The starting design is a nanobody (VHH) modelled against a thioredoxin-dependent peroxiredoxin from Flavobacteriaceae, with CDR3 making most of the contact.

Target: MTTLKAGDKAPDFKALDEQGNTVQLSDYKGKKLVVFFYPKASTPGCTAEACDLNDNFERFQAQGYEILGVSADSAKRQSNFKNKYGFKYPLLADEDKSVIEAFGVWGPKNLWVRNTMVFIELLL

Starting nanobody: QVQLVESGGGSVQAGGSLRLSCAASGSTSSIDAYGWFRQAPGKEREGVAALEVSSGSTYYADSVKGRFTVSLDNAKNTVYLQMNSLKPEDTALYYCAAHARISFLGIPGLYEIYWGQGTQVTVSA

Computed backbone of the complex, before any changes:
Amino acid sequence: MTTLKAGDKAPDFKALDEQGNTVQLSDYKGKKLVVFFYPKASTPGCTAEACDLNDNFERFQAQGYEILGVSADSAKRQSNFKNKYGFKYPLLADEDKSVIEAFGVWGPKNLWVRNTMVFIELLL
Amino acid sequence: QVQLVESGGGSVQAGGSLRLSCAASGSTSSIDAYGWFRQAPGKEREGVAALEVSSGSTYYADSVKGRFTVSLDNAKNTVYLQMNSLKPEDTALYYCAAHARISFLGIPGLYEIYWGQGTQVTVSA
Repeated sequence: MTTLKAGDKAPDFKALDEQGNTVQLSDYKGKKLVVFFYPKASTPGCTAEACDLNDNFERFQAQGYEILGVSADSAKRQSNFKNKYGFKYPLLADEDKSVIEAFGVWGPKNLWVRNTMVFIELLL
Repeated sequence: QVQLVESGGGSVQAGGSLRLSCAASGSTSSIDAYGWFRQAPGKEREGVAALEVSSGSTYYADSVKGRFTVSLDNAKNTVYLQMNSLKPEDTALYYCAAHARISFLGIPGLYEIYWGQGTQVTVSA
């Protein structure tokens, strides 16, 4: 369920990014989307993968993908994380875990939200 | 790509035991961890057990610790969940999951979770 199969409807979501702006699924209508879930901003594993996505941002865009990071961190922590590493994509502050739980990636002790990508293709 | 097929679900009385199996196929060498999740009606899916392939380390939700055991037969690419002392609140659809390294657009170091279709466990009071 949390890894969407071809033809599956993506879970609807609405959350604030690191700047306090609303981001929602409908913003990506007609686009492909990679949602990167991580357990906690600024930890070594999360940072390494977030930086790999950032280093390849233009390659994702060339294939029609937008990138969106998600963790249960505050907007301030997400903003600090983004500014420190210069990420070119938004980081959602999913403090109430509504996005994380809708995607079903929450679990105990590193099971998961564990630096995991969900690929979504949204039709017009 | 990794495919996961669960089996072993069923109905049991409280206090009983079941053993779930999950056979992995496809790019199984890319799997660094297996997990078991469950989803009860009206609830979000929750992780109940995990196993790291290289270390053999296991992790459990507090609600199942001491009652459930995850194990891996790496030669068969099959992960198991032994569920003992089952309670009605363990009733759920149980999913096998695999955390696997992928290469997307030639970009290394990316990971995805693959999910099985789920197997139903029902525990009667």

Numbering is sequential along each chain, not by an antibody scheme. In CDR3, Phe104, Leu105 and Ile107 gather around target Phe60, while Tyr111 pairs its backbone with that of target Met117. Elsewhere, binder Ala33 and Phe37 rest against target Trp112, and binder Glu52 forms a salt bridge with target Arg114. All structures and effects on binding here are computed, not measured.

## Design 1

If A33G, F104Y and I107Q are tested together, they should come out far behind the start. No reliable pose emerges. Binder Phe104 and Ile107 both cover target Phe60 in the parent, so added polarity may suit that patch poorly, while glycine removes the methyl touching target Trp112.

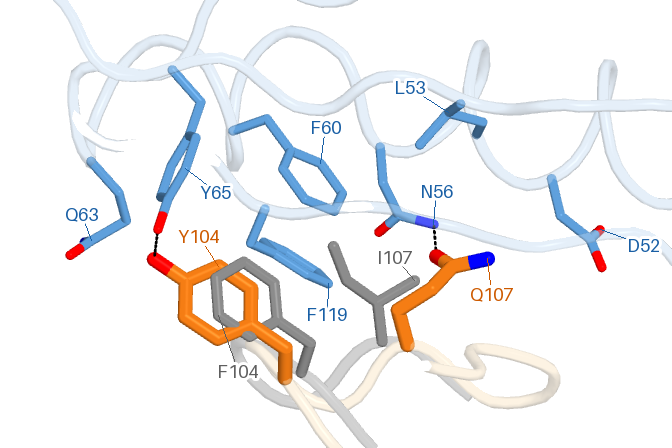
F104Y and I107Q near target Asn56, Phe60 and Tyr65, with old side chains gray, new ones orange and target residues blue. Each close-up shows one of several predicted models, with close polar atoms joined by dashes; the text counts only contacts that most of the models share.

## Design 2

The affinity prediction for A33T, Y111H and E112A is an improvement. Binder Thr33 stays on target Trp112 and adds a hydrogen bond to Arg114, which also gains a salt bridge from binder Asp32. The new His111 keeps the backbone bonds and adds a side-chain bond to target Glu49. These gains may outweigh binder Ala112 losing target Phe119 and binder Arg45 losing its bond to target Gly104. This design becomes the parent.

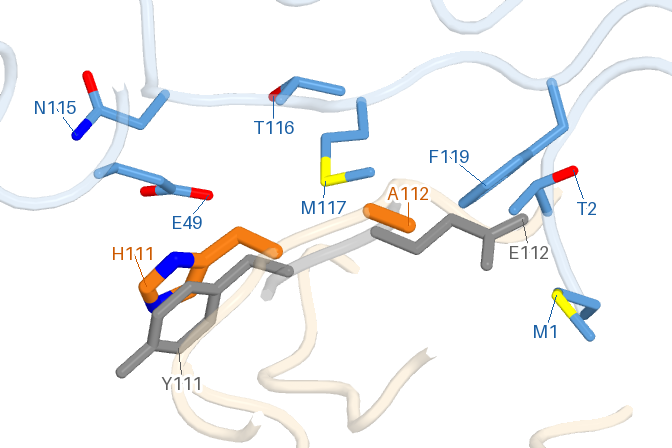
Y111H and E112A beside target Glu49, Met117 and Phe119.

## Design 3

With A50E, L105F and G109K, binding would be expected to suffer badly. Binder positions 50 and 109 make little contact in the parent, and long charged side chains may not fit there. Without a dependable pose, the extra bulk near target Phe60 is equally suspect.

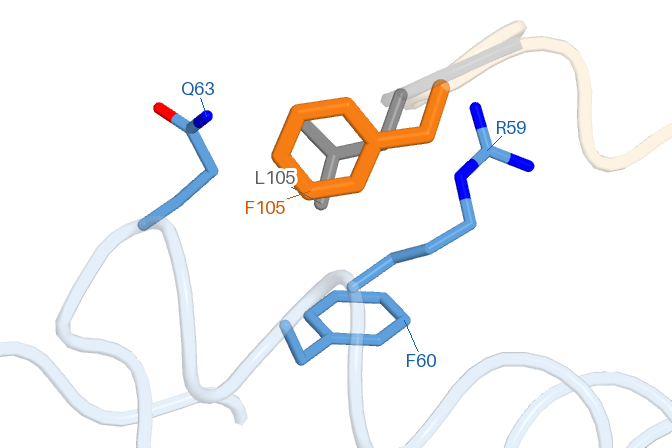
L105F beside target Arg59, Phe60 and Gln63.

## Design 4

Modelling suggests that Y59D, I107T, L110I and I113Y cost a great deal of affinity. The binder has no convincing placement. Possible causes include losing the ring on target Leu111, adding a hydroxyl near Phe60 and crowding the target's Val105 and Thr116.

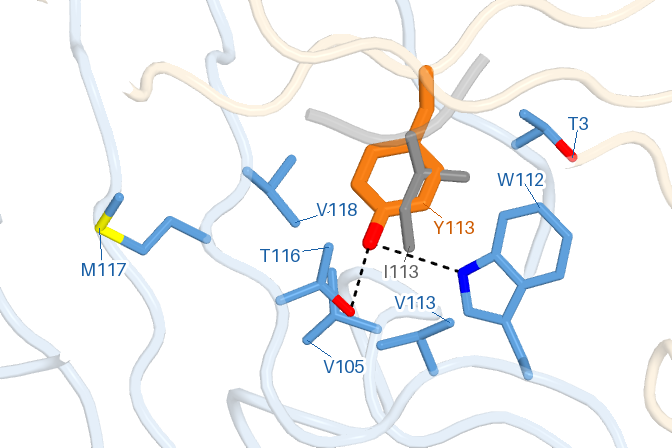
I113Y near target Val105 and Thr116.

## Design 5

If T33I, L110I, H111Y and A112I are introduced, the predicted verdict is better binding. Binder Ile33 packs against target Trp112 and Arg114, giving up threonine's hydrogen bond, and the restored Tyr111 holds the target's Met117 backbone but not Glu49. Target Phe119 loses binder Ile102 but gains Ile110 and Ile112, so better nonpolar coverage plausibly repays the lost bonds. In the framework, Arg45 gains a salt bridge to target Asp8, despite approaching the like-charged Lys5, which binder Tyr95 now touches. All four changes carry forward into the new parent.

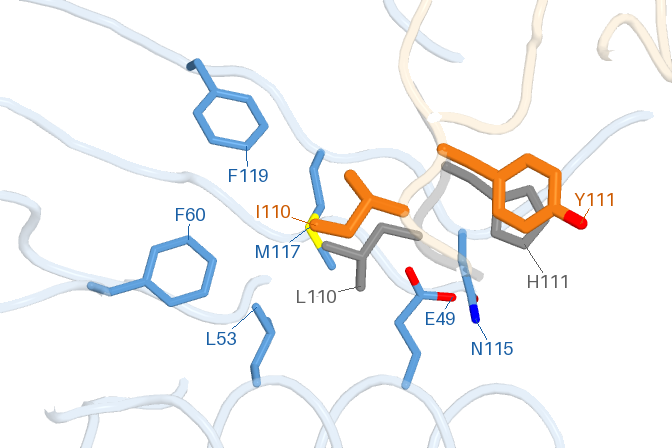
H111Y and L110I with target Glu49, Met117 and Phe119.

## Design 6

Y59V, F104V, L105D and I113N are predicted to disfavor complex formation. Where binder Phe104 reaches target Met1, Phe60, Tyr65 and Phe119, valine keeps only Tyr65, and packing at binder positions 59 and 113 fades. The pose shifts, and new salt bridges, including binder Asp105 to target Lys32, apparently fail to compensate.

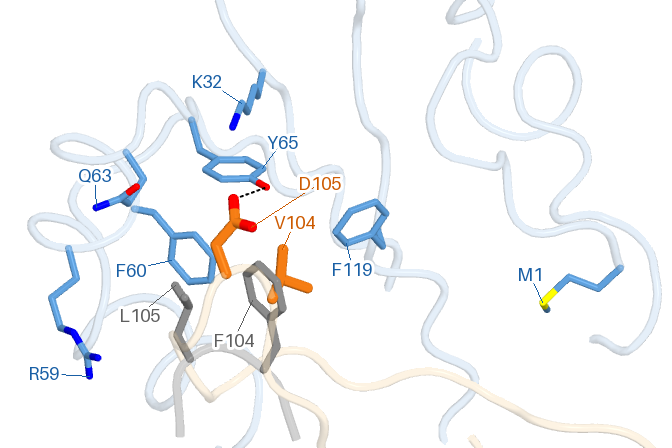
F104V and L105D with target Lys32, Phe60 and Tyr65.

## Design 7

A design with Y59L, I110T and Y111D should fall far behind the parent. Its pose is unresolved. Threonine may be too polar for target Met117 and Phe119, and aspartate could be repelled by target Glu49.

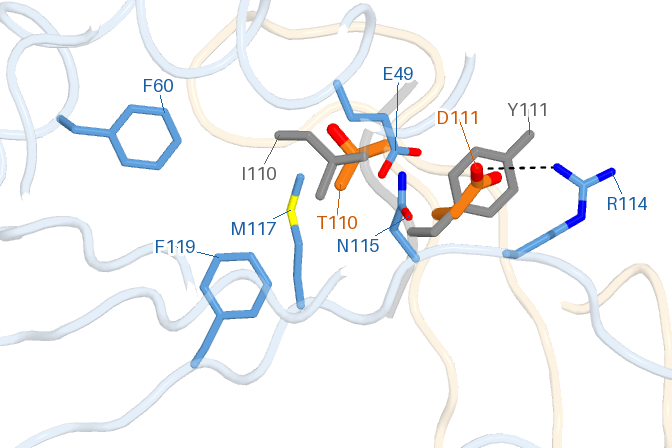
I110T and Y111D near target Glu49, Met117 and Phe119.

## Design 8

For F104L, I107M, G109S and I113P, computed affinity declines steeply. With no trustworthy pose, the reasons are guesses: leucine removes a ring from the target's aromatic patch, and proline may distort the end of CDR3.

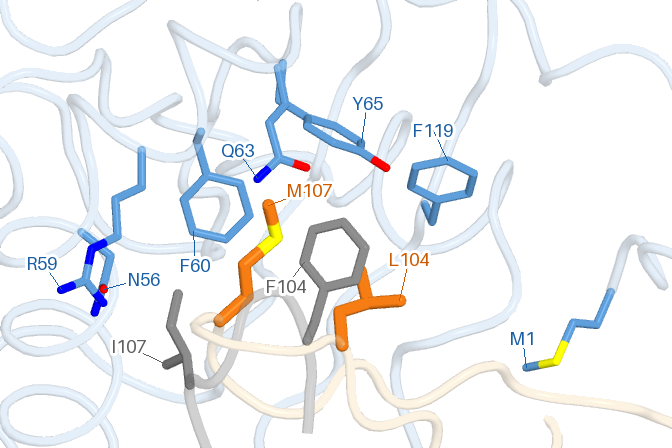
I107M and F104L around target Phe60, Tyr65 and Phe119.

## Design 9

Making D32Y, I33L, E52P and L105G would be expected to compromise binding severely. No clear pose is found. Both binder carboxylates that pair with target Arg114 disappear, a plausible cause, though proline and glycine could also upset the loops.

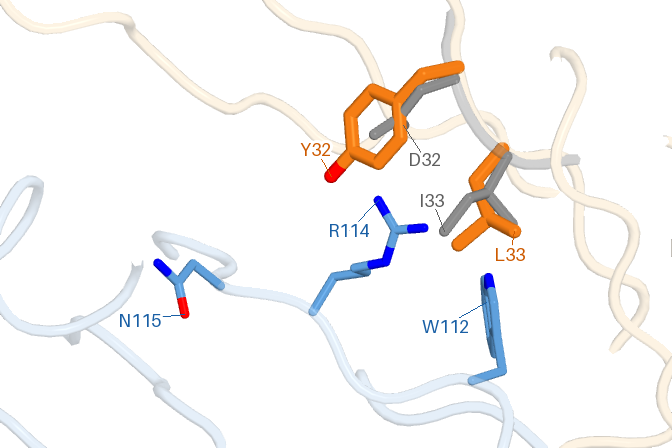
I33L and D32Y, laid onto the parent's pose, near target Trp112 and Arg114.

## Design 10

Modelling indicates a large loss of affinity with I33L, E52Y, Y59F and L105Y. Binder Tyr52 touches target Arg114 but cannot replace the salt bridge, and binder Leu33 keeps only target Trp112. The new Tyr105 retains its backbone bond to target Arg59 but leaves Phe60. Framework Arg45 also loses target Asp8.

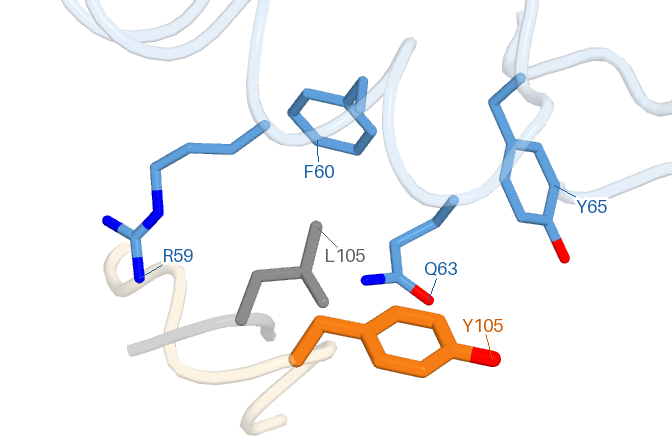
L105Y with target Arg59, Phe60 and Gln63.

## Design 11

If A50M, H99Y, I107L and Y111W go in, the expected result is much weaker binding. The model cannot place the binder reliably. In the parent, binder His99 hydrogen-bonds to target Thr116 and the Asn115 backbone, a geometry tyrosine probably cannot copy. The other enlarged side chains may add crowding.

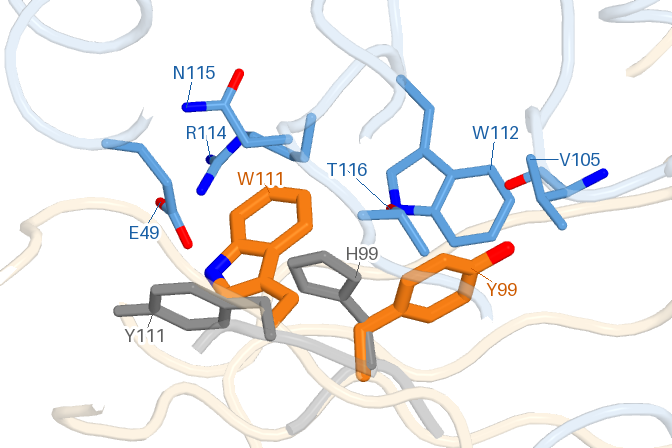
H99Y and Y111W, laid onto the parent's pose, near target Glu49, Asn115 and Thr116.

## Design 12

A50I, F104L and I113T strongly disfavor the modelled complex. No firm pose shows why, but the changes enlarge a small residue against target Trp112 and trim the nonpolar groups on target Phe60 and Val105.

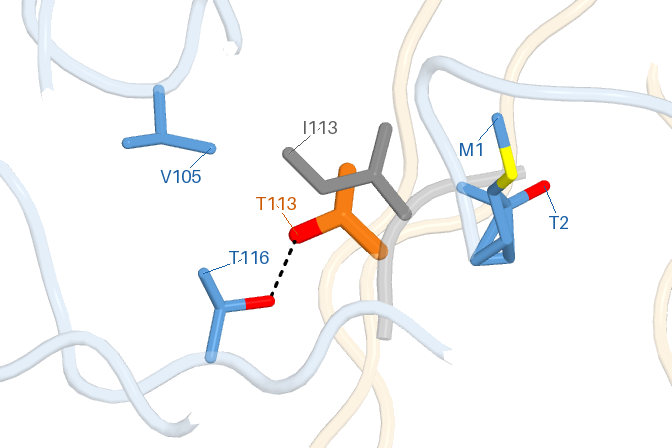
I113T beside target Val105 and Thr116.

## Design 13

If tested, I33V, E52Q, Y59W and I110V should trail the parent by a wide margin. The binding mode is uncertain. Glutamine lacks the charge that complements target Arg114, and the shorter valines may leave gaps at target Trp112 and Phe119.

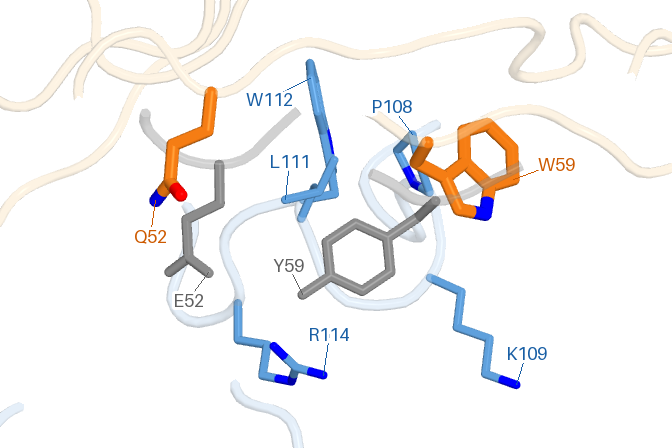
Y59W and E52Q near target Leu111, Trp112 and Arg114.

## Design 14

The affinity forecast for I107K, G109K and I110Y is a sharp decline. Target Asp52 gains a salt bridge from binder Lys109 and a hydrogen bond from Tyr110. However, binder Lys107 abandons target Phe60, and framework Arg45 loses its bond to the target's Phe103 backbone. The new polar contacts seem a poor trade.

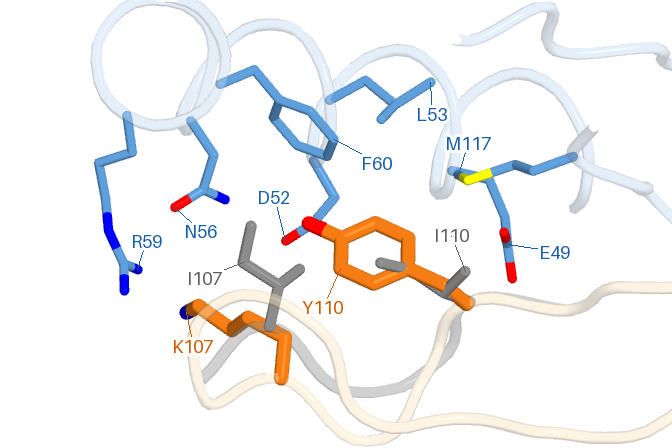
I110Y and I107K with target Asp52, Asn56 and Phe60.

## Design 15

With A50G, E52L, Y59L and I107L, predicted binding is much poorer. Binder Leu59 and Leu107 keep their predecessors' partners. Suspicion therefore falls on the lost salt bridge to target Arg114, thinner packing on Trp112, and lost framework contacts with target Lys5 and Asp8.

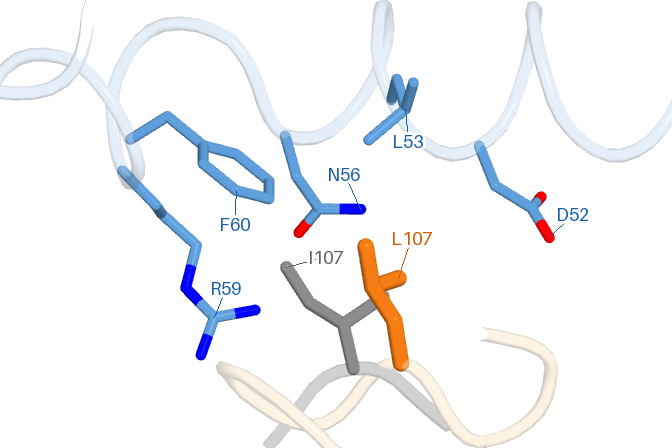
I107L beside target Asn56 and Phe60.

## Design 16

Modelling suggests the binder loses much of its affinity with I107V, G109S, I112K and I113N. Binder Val107 touches more target residues in a shifted pose, but binder Lys112 loses target Thr3 and binder Asn113 only grazes target Thr116. Framework Arg45 also parts from target Asp8. The two isoleucines late in CDR3 may help set the binder's orientation.

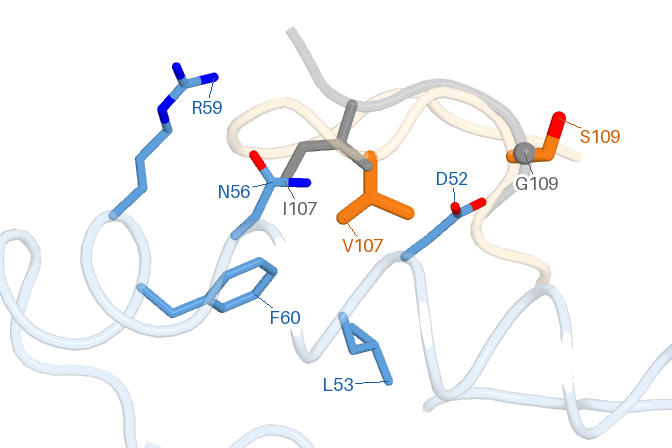
I107V and G109S near target Asp52, Asn56 and Phe60.

## Design 17

If Y59V, I102M, Y111S and I113V are introduced, the computed verdict is heavily impaired binding. No credible pose results. The parent's Tyr111 bonds through its backbone, which serine could also do, so that contact offers no explanation. Smaller side chains against target Leu111 and Val105 may contribute.

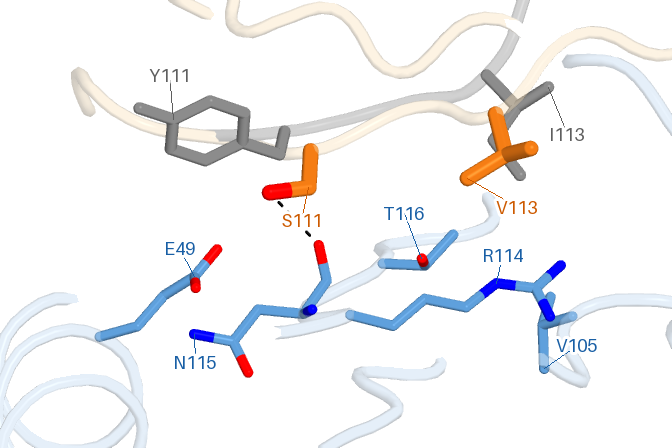
I113V and Y111S near target Glu49, Val105 and Thr116.

## What the predictions favor

Design 5 is the best overall, with predicted binding far better than the start and a moderately confident interface. Its net changes are A33I, L110I and E112I.

Final nanobody: QVQLVESGGGSVQAGGSLRLSCAASGSTSSIDIYGWFRQAPGKEREGVAALEVSSGSTYYADSVKGRFTVSLDNAKNTVYLQMNSLKPEDTALYYCAAHARISFLGIPGIYIIYWGQGTQVTVSA

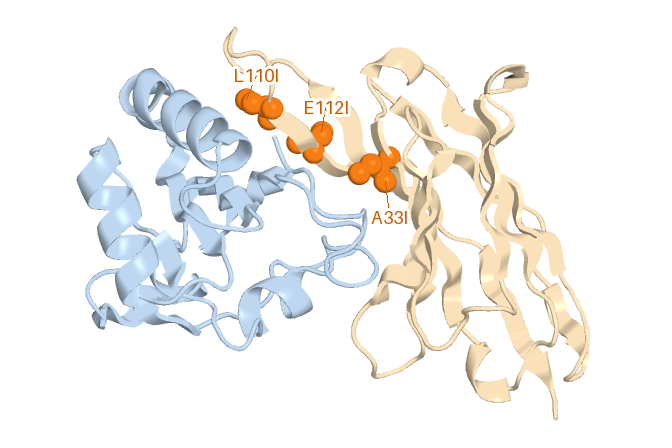
The final complex, with the target pale blue, the binder pale orange and side chains that differ from the start as orange spheres.

Because changes always come in groups, preferences at single positions are inferences. The predictions favor a hydrophobic CDR3: Phe104, Leu105 and Ile107 around target Phe60, binder Ile110 and Ile112 on target Phe119, and binder Ile113 on target Val105 and Thr116. Hydrogen bonds from binder His99 and the Tyr111 backbone hold the loop against the target's strand.

Around target Trp112 and Arg114, they favor nonpolar binder residues (Ile33, Phe37 and a small Ala50) alongside the acidic Asp32 and Glu52. Framework Arg45 and Tyr95 add contacts near the target's N-terminus.

The changes to avoid appear to be removing the charge at binder position 52, replacing Phe104, and making the CDR3 packing residues polar. A new salt bridge elsewhere does not rescue predicted binding in the designs that give up packing on target Phe60.